How does a protein grip a surface where acidic and basic side chains surround a few hydrophobic ones? Charged groups are comfortable in water, so a binder must offer them partners as good as the water it displaces. Here a nanobody faces that problem on an acetyltransferase family protein from Kurthia.

The target sequence is: MIRLFQEKDRQSLQQLFLEVRTKHFFWEDGASFELQDFDLQTQDEIILVAEDEKGILQGFLAIYEPDQFIHHLFIANDAQGKGIGKQLIDEAVKRFGTPLTLKCVSKNTAALQFYLKNNFYTVEEVDANPPYHLMRLE

The starting nanobody is: QVQLQESGGGLVQAGGSLRLSCAVSGIIDIFRTRYWYRQAPGKQRELVAIITSRGTAFYADSAKGRFTISRDNTKNTVYLQMDNLKPEDTAVYYCNARRKKQQYWGQGTQVTVSS

This is the structural model for those sequences.
């Protein structure tokens, strides 16, 4: 089920955000990740939450609605491969419309393949630190 | 300086209606997303409704079908129409706006629903 974020979700999403980045973000120093990063990085964003039938949080999508910009799409480590990322994107399209844009770190090849499979395309490869693809869904 | 001011709270019988208003003053983009939250004594603050910059509304499950969020950009004001009120809706209601990774809160308006 996809629903709006509530404050009761905060601790679980803080943990999810930390754990997923720690396991998969090899291009960053994982020792610097903190639980409050979730709060700081989503302050002005609308958050959609995926939960299973037992109420266990499976992932979230954070969007900066004025720019139609998906800032975060994170799936819990034990919930990957179940189509939850696509469900979150589909719900974001339903609620906010298109176009939707995002930045995907170039080294995150699994995420790039996921976004391409879900009809995002690369608008521009940006030479930043770290380098990233600006991607768009029409 | 951004300032938010809620109004329209009060005491109402169960089944009744109230309309809350949130006026915003200061330097804030009138096209920003606006939020209504509530907090009952001893409980965490709970999201009630969102209205986007384009006027699209989203509701928490507790509010669906009973509450309506709307906005009047000419007055830089957001409203929460609350119908069929229940005692469990008793709370302080806060409006919220966000800009440049900061959140702005009003002082709140008390809604009390008697049985």
């Amino acid at each position: 089920m996809i629903r709006l974020f509530q404050e009761k979700d905060r601790q679980s999403l803080q943990q999810l955000f930390l754990e997923v980045r720690t396991k998969h973000f090899f291009w960053e120093d994982g020792a610097s990740f903190e639980l409050q990063d979730f709060d700081l990085q989503t302050q002005d964003e609308i958050i959609l939450v995926a939960e299973d039938e037992k109420g266990i949080l499976q992932g979230f999508l954070a969007i900066y609605e004025p720019d139609q910009f998906i800032h975060h799409l994170f799936i819990a480590n034990d919930a990957q491969g179940k189509g939850i990322g696509k469900q979150l994107i589909d719900e974001a399209v339903k609620r906010f419309g298109t176009p939707l844009t995002l930045k995907c770190v170039s080294k995150n090849t699994a995420a790039l393949q996921f976004y391409l499979k879900n009809n995002f395309y690369t608008v521009e490869e940006v030479d930043a630190n770290p380098p990233y693809h600006l991607m768009r869904l029409e | 300086q951004v300032q938010l001011q809620e109004s329209g709270g009060g005491l109402v019988q169960a089944g009744g209606s109230l309309r809350l208003s949130c006026a915003v003053s200061g330097i804030i983009d009138i096209f920003r997303t606006r939020y209504w939250y509530r907090q009952a004594p001893g409980k965490q603050r709970e999201l009630v409704a969102i209205i986007t910059s384009r006027g699209t509304a989203f509701y928490a499950d507790s509010a669906k079908g009973r509450f309506t969020i709307s906005r009047d950009n000419t007055k830089n004001t957001v409203y929460l129409q609350m119908d069929n009120l229940k005692p469990e809706d008793t709370a302080v209601y806060y409006c919220n706006a966000r800009r440049k990774k900061q959140q702005y809160w009003g002082q709140g308006t008390q809604v009390t629903v008697s049985s």

All structures and binding outcomes here are computed predictions, not measurements. Residues are numbered sequentially along each chain, without an antibody numbering scheme. Every mutation is made in the nanobody, on the best version so far, called the working design.

## Positions 50 and 100

Does the nanobody gain or lose affinity with I to A at position 50, in CDR2, and K to Y at position 100, in CDR3? It is predicted to lose affinity. Neither design has a reliable placement on the target, so the comparison is uncertain and contacts cannot explain it.

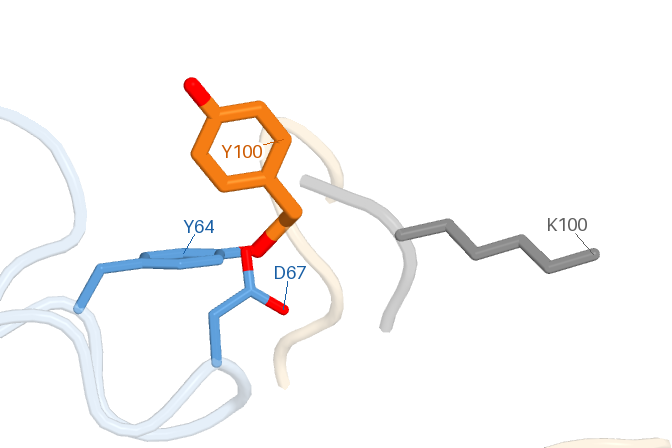
K to Y at position 100 near target Y64 and D67, with the old binder overlaid on the new pose, the old side chain gray, the new orange and target residues blue. These views use one predicted model apiece and draw its polar contacts as dashes; the description keeps to bonds found in a majority of the models.

## Alanine at 53

Is it true that S to A at position 53, in CDR2, weakens binding? No, predicted binding barely shifts. The mutation removes a hydroxyl, but with the placement unresolved, we cannot tell what that group does.

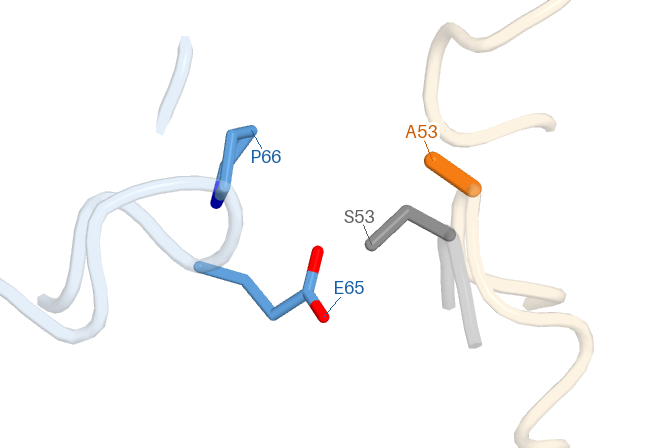
S to A at position 53, beside target E65 and P66.

## Asparagine at 54

How does R to N at position 54, in CDR2, alter the interaction? The modelled interaction is diminished. Losing a long, positive side chain may matter, though neither structure is dependable enough to show why.

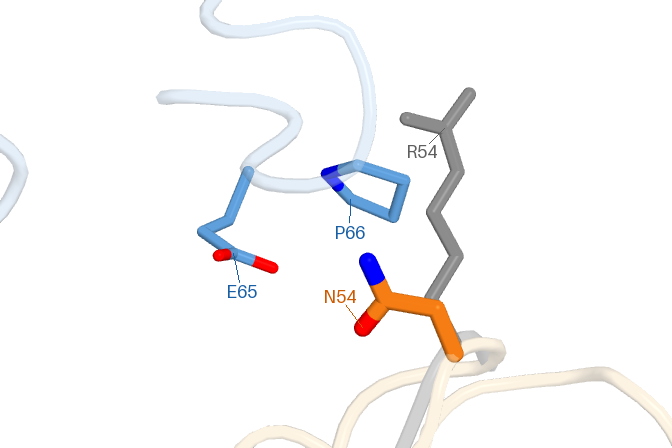
R to N at position 54 near target E65 and P66, with the old binder overlaid on the new pose.

## Positions 53 and 54

Is affinity gained or lost with S to R at position 53 and R to Y at position 54? Predicted affinity falls. Arginine moves one place along the loop and an aromatic ring takes its seat, but the binding mode remains uncertain and neither mutation can be blamed alone.

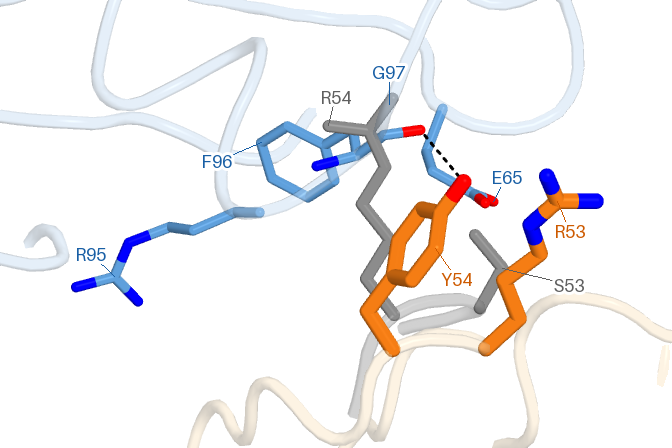
S to R at position 53 and R to Y at position 54 near target E65, R95 and F96, with the old binder overlaid on the new pose.

## Positions 98 and 100

Do R to H at position 98 and K to G at position 100 make a weaker binder? Yes, in the prediction. The pair strips positive charge from CDR3, although there are no trustworthy contacts to interpret. The starting nanobody remains the working design.

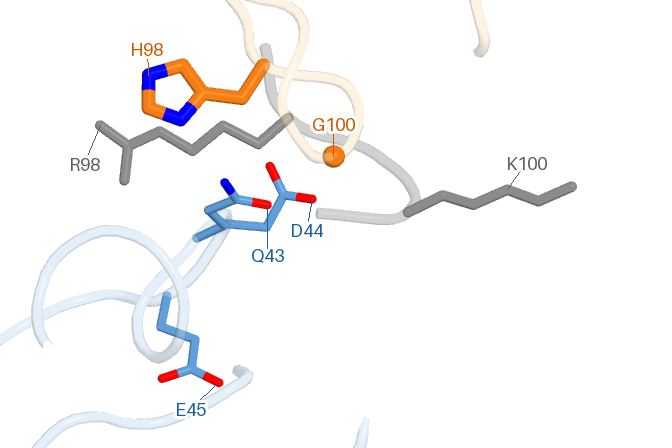
R to H at position 98 and K to G at position 100, near target Q43, D44 and E45.

## Arginine at 56

What does T to R at position 56, in CDR2, do to the interaction? The predicted interaction is greatly enhanced. Where the threonine design has no reliable placement, this one settles on the target, with binder R56 lying against target F96 and hydrogen bonding to its backbone.

Arginine offers a long stem for packing and a tip rich in hydrogen bond donors, which plausibly anchor the loop where threonine cannot reach. This becomes the working design.

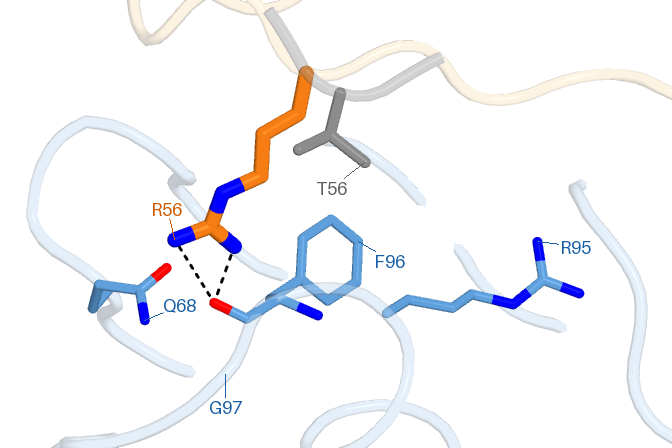
T to R at position 56, among target Q68, R95, F96 and G97.

## Arginine at 53

Does S to R at position 53, without a change at 54, raise or lower affinity? It lowers predicted affinity, and serine stays. Binder S53 hydrogen bonds to target E65, whereas arginine finds no lasting partner. Binder R98 also loses its hydrogen bond to the backbone of target Q43. An opposite charge looks attractive beside glutamate, but this position probably suits a small side chain.

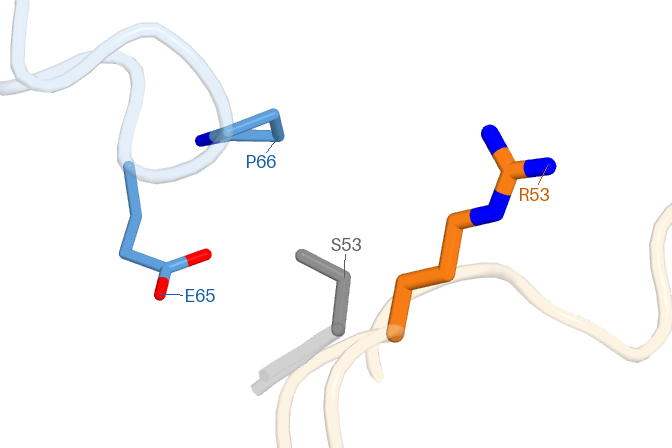
S to R at position 53, beside target E65 and P66.

## Leucine at 58

Is it true that F to L at position 58, in CDR2, weakens binding? No, predicted binding becomes far stronger. Phenylalanine rests against target R95 and F96, while leucine keeps both and also meets target L4 and I46.

The smaller, branched side chain seems to fit this hydrophobic patch better than a flat ring. The gain comes even though hydrogen bonds are lost from binder R32 to target Y64 and from binder R98 to the backbone of target Q43. The working design now carries R56 and L58.

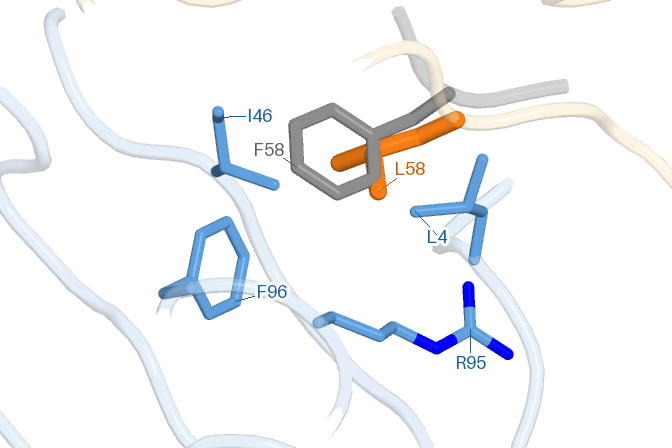
F to L at position 58, among target L4, I46, R95 and F96.

## Serine at 59

How does Y to S at position 59, in CDR2, affect the interaction? The computed interaction is about the same, so tyrosine stays. Both side chains only graze target L4, and serine also brushes target R95. Binder T52 gains contact with target F96, and binder K64 no longer sits near the positive target R95, yet no clear benefit follows.

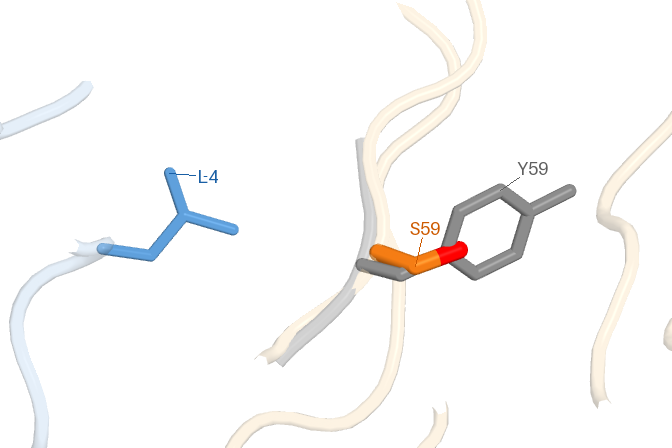
Y to S at position 59, beside target L4.

## Lysine at 98

Does R to K at position 98 gain or lose affinity? Neither, as predicted affinity hardly moves. Arginine skims target Q43, D44 and E45, while lysine lies against D44. Both bring positive charge to an acidic loop, which may make them interchangeable. The working design keeps arginine.

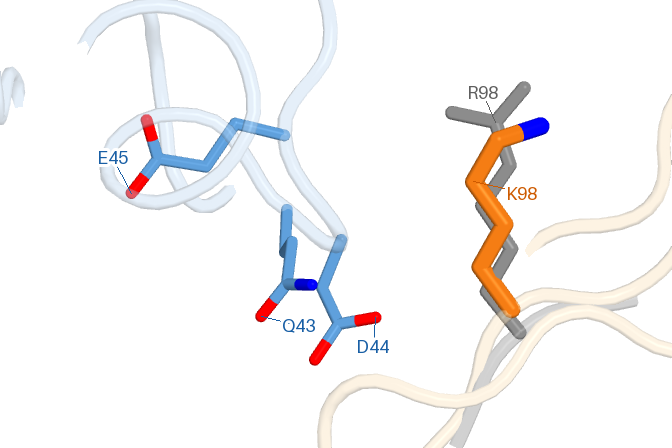
R to K at position 98, near target Q43, D44 and E45.

## Positions 54 and 56

Do R to N at position 54 and R to F at position 56 weaken binding? Yes, predicted binding is far weaker, and both are discarded. In the working design, binder R54 lies against target E65 and Q68, making a salt bridge and a backbone hydrogen bond to E65, while binder R56 holds target F96.

The mutated nanobody has no reliable placement. Asparagine lacks the charge and phenylalanine's ring lacks hydrogen bond donors, so both may contribute, but their shares cannot be separated.

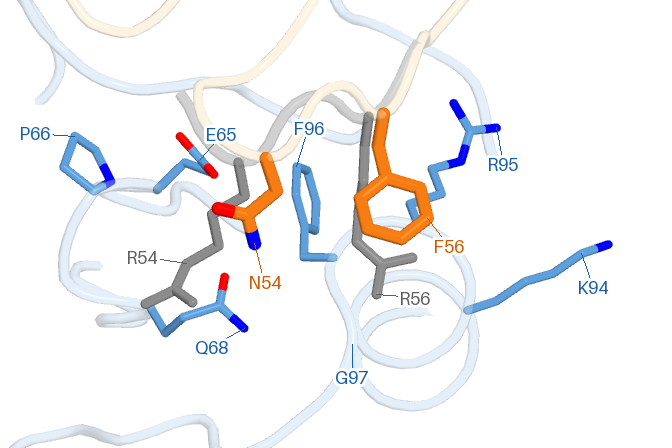
R to N at position 54 and R to F at position 56, overlaid on the earlier design's pose near target E65, Q68, R95 and F96.

## Glycine at 54

How does R to G at position 54 change the interaction? The predicted interaction is diminished, so arginine stays. Glycine only brushes target E65, giving up the salt bridge, the backbone hydrogen bond and the packing against target E65 and Q68. Arginine's reach and charge probably both help, consistent with the poorer designs containing asparagine or tyrosine here.

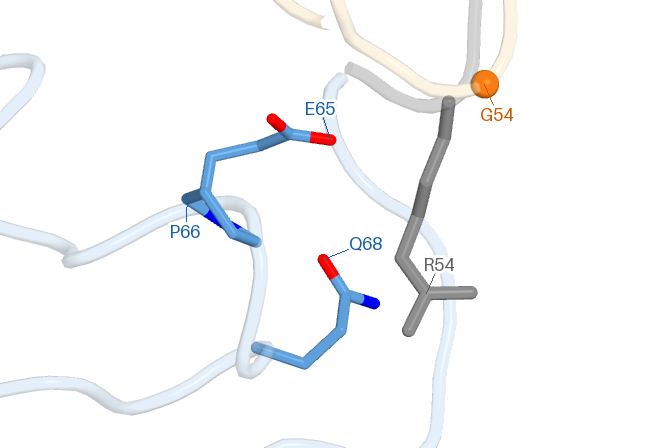
R to G at position 54, near target E65, P66 and Q68.

## Arginine at 101

Does affinity rise or fall with K to R at position 101, in CDR3? Predicted affinity is essentially unchanged, and lysine stays. Either residue leans on target Q43 and uses its own backbone to hydrogen bond to target D44, so the swap appears to add nothing.

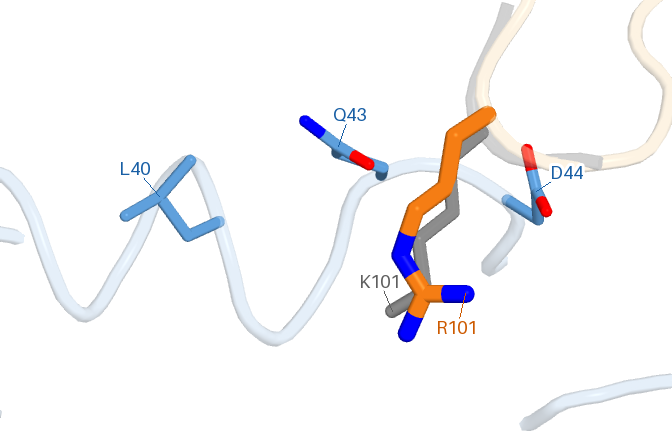
K to R at position 101, near target L40, Q43 and D44.

## Valine at 59

Is it true that Y to V at position 59 weakens binding? No, modelled binding barely shifts, and the working design is unchanged. Valine, like tyrosine and serine, only grazes target L4, suggesting that this position bears little load.

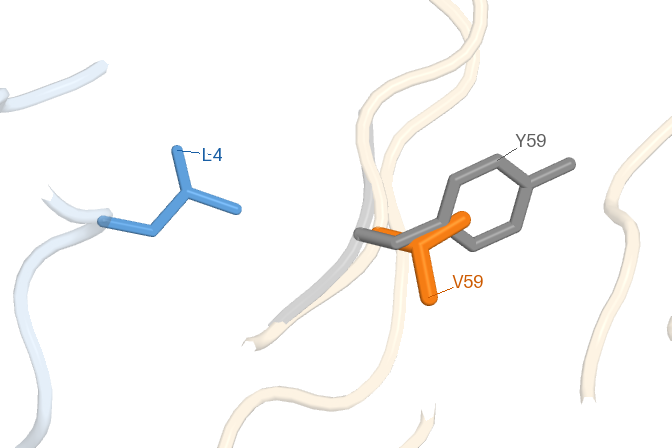
Y to V at position 59, beside target L4.

## Positions 31 and 101

How do F to D at position 31, in CDR1, and K to G at position 101 alter the interaction? The predicted interaction is enhanced, and both mutations are kept. Binder F31 has no stable contact, while D31 sits near target D44, a normally unfavorable pairing of like charges. Binder G101 gives up lysine's packing against target Q43 but retains the backbone hydrogen bond to target D44, and the backbone of binder K100 now bonds to D44 too.

Glycine's flexibility may let CDR3 present its backbone better, but neither mutation is tested alone, so neither can take the credit.

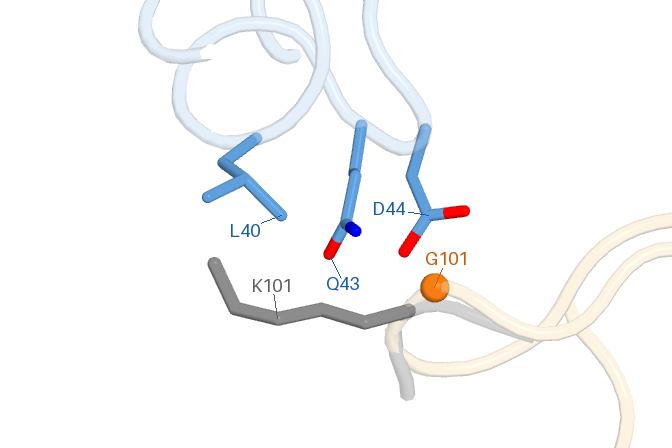
K to G at position 101, near target L40, Q43 and D44.

## What this target wants

The best design overall combines F to D at position 31, T to R at position 56, F to L at position 58 and K to G at position 101. It has a confidently modelled interface and is predicted to bind far better than the start.

Its sequence is: QVQLQESGGGLVQAGGSLRLSCAVSGIIDIDRTRYWYRQAPGKQRELVAIITSRGRALYADSAKGRFTISRDNTKNTVYLQMDNLKPEDTAVYYCNARRKGQQYWGQGTQVTVSS

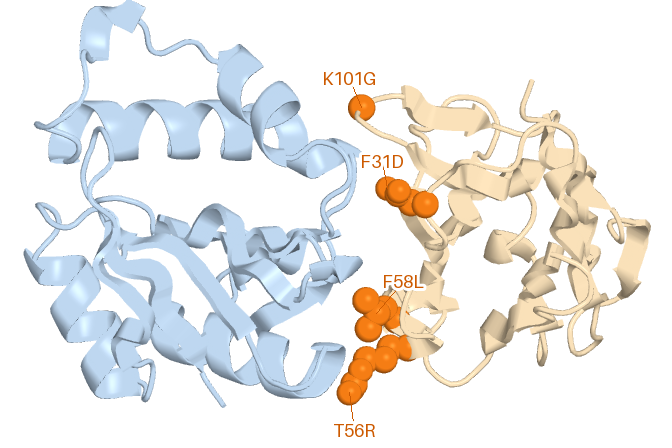
The final complex, with the target pale blue, the binder pale orange and side chains that differ from the start as orange spheres.

The predictions favor an interface built around CDR2. They prefer arginine at binder position 56, reaching the backbone of target R95 and F96, and a branched hydrophobic leucine at 58, which joins binder I50 and framework L47 on the patch around target L4. Target E65 is served by small hydroxyl side chains at binder positions 52 and 53 and by arginine at 54. In the final model, that arginine packs against target E65 and Q68 and bonds to the backbone of target P66, without its earlier salt bridge.

In CDR3, the predictions favor backbone hydrogen bonds from positions 100 and 101 to target D44, with no side chain needed at 101. Binder position 98 accepts arginine or lysine, and 59 tolerates each replacement tried. The changes to avoid, as modelled, are putting a bulky arginine at 53, returning to phenylalanine at 58, and giving up the arginines at 54 and 56.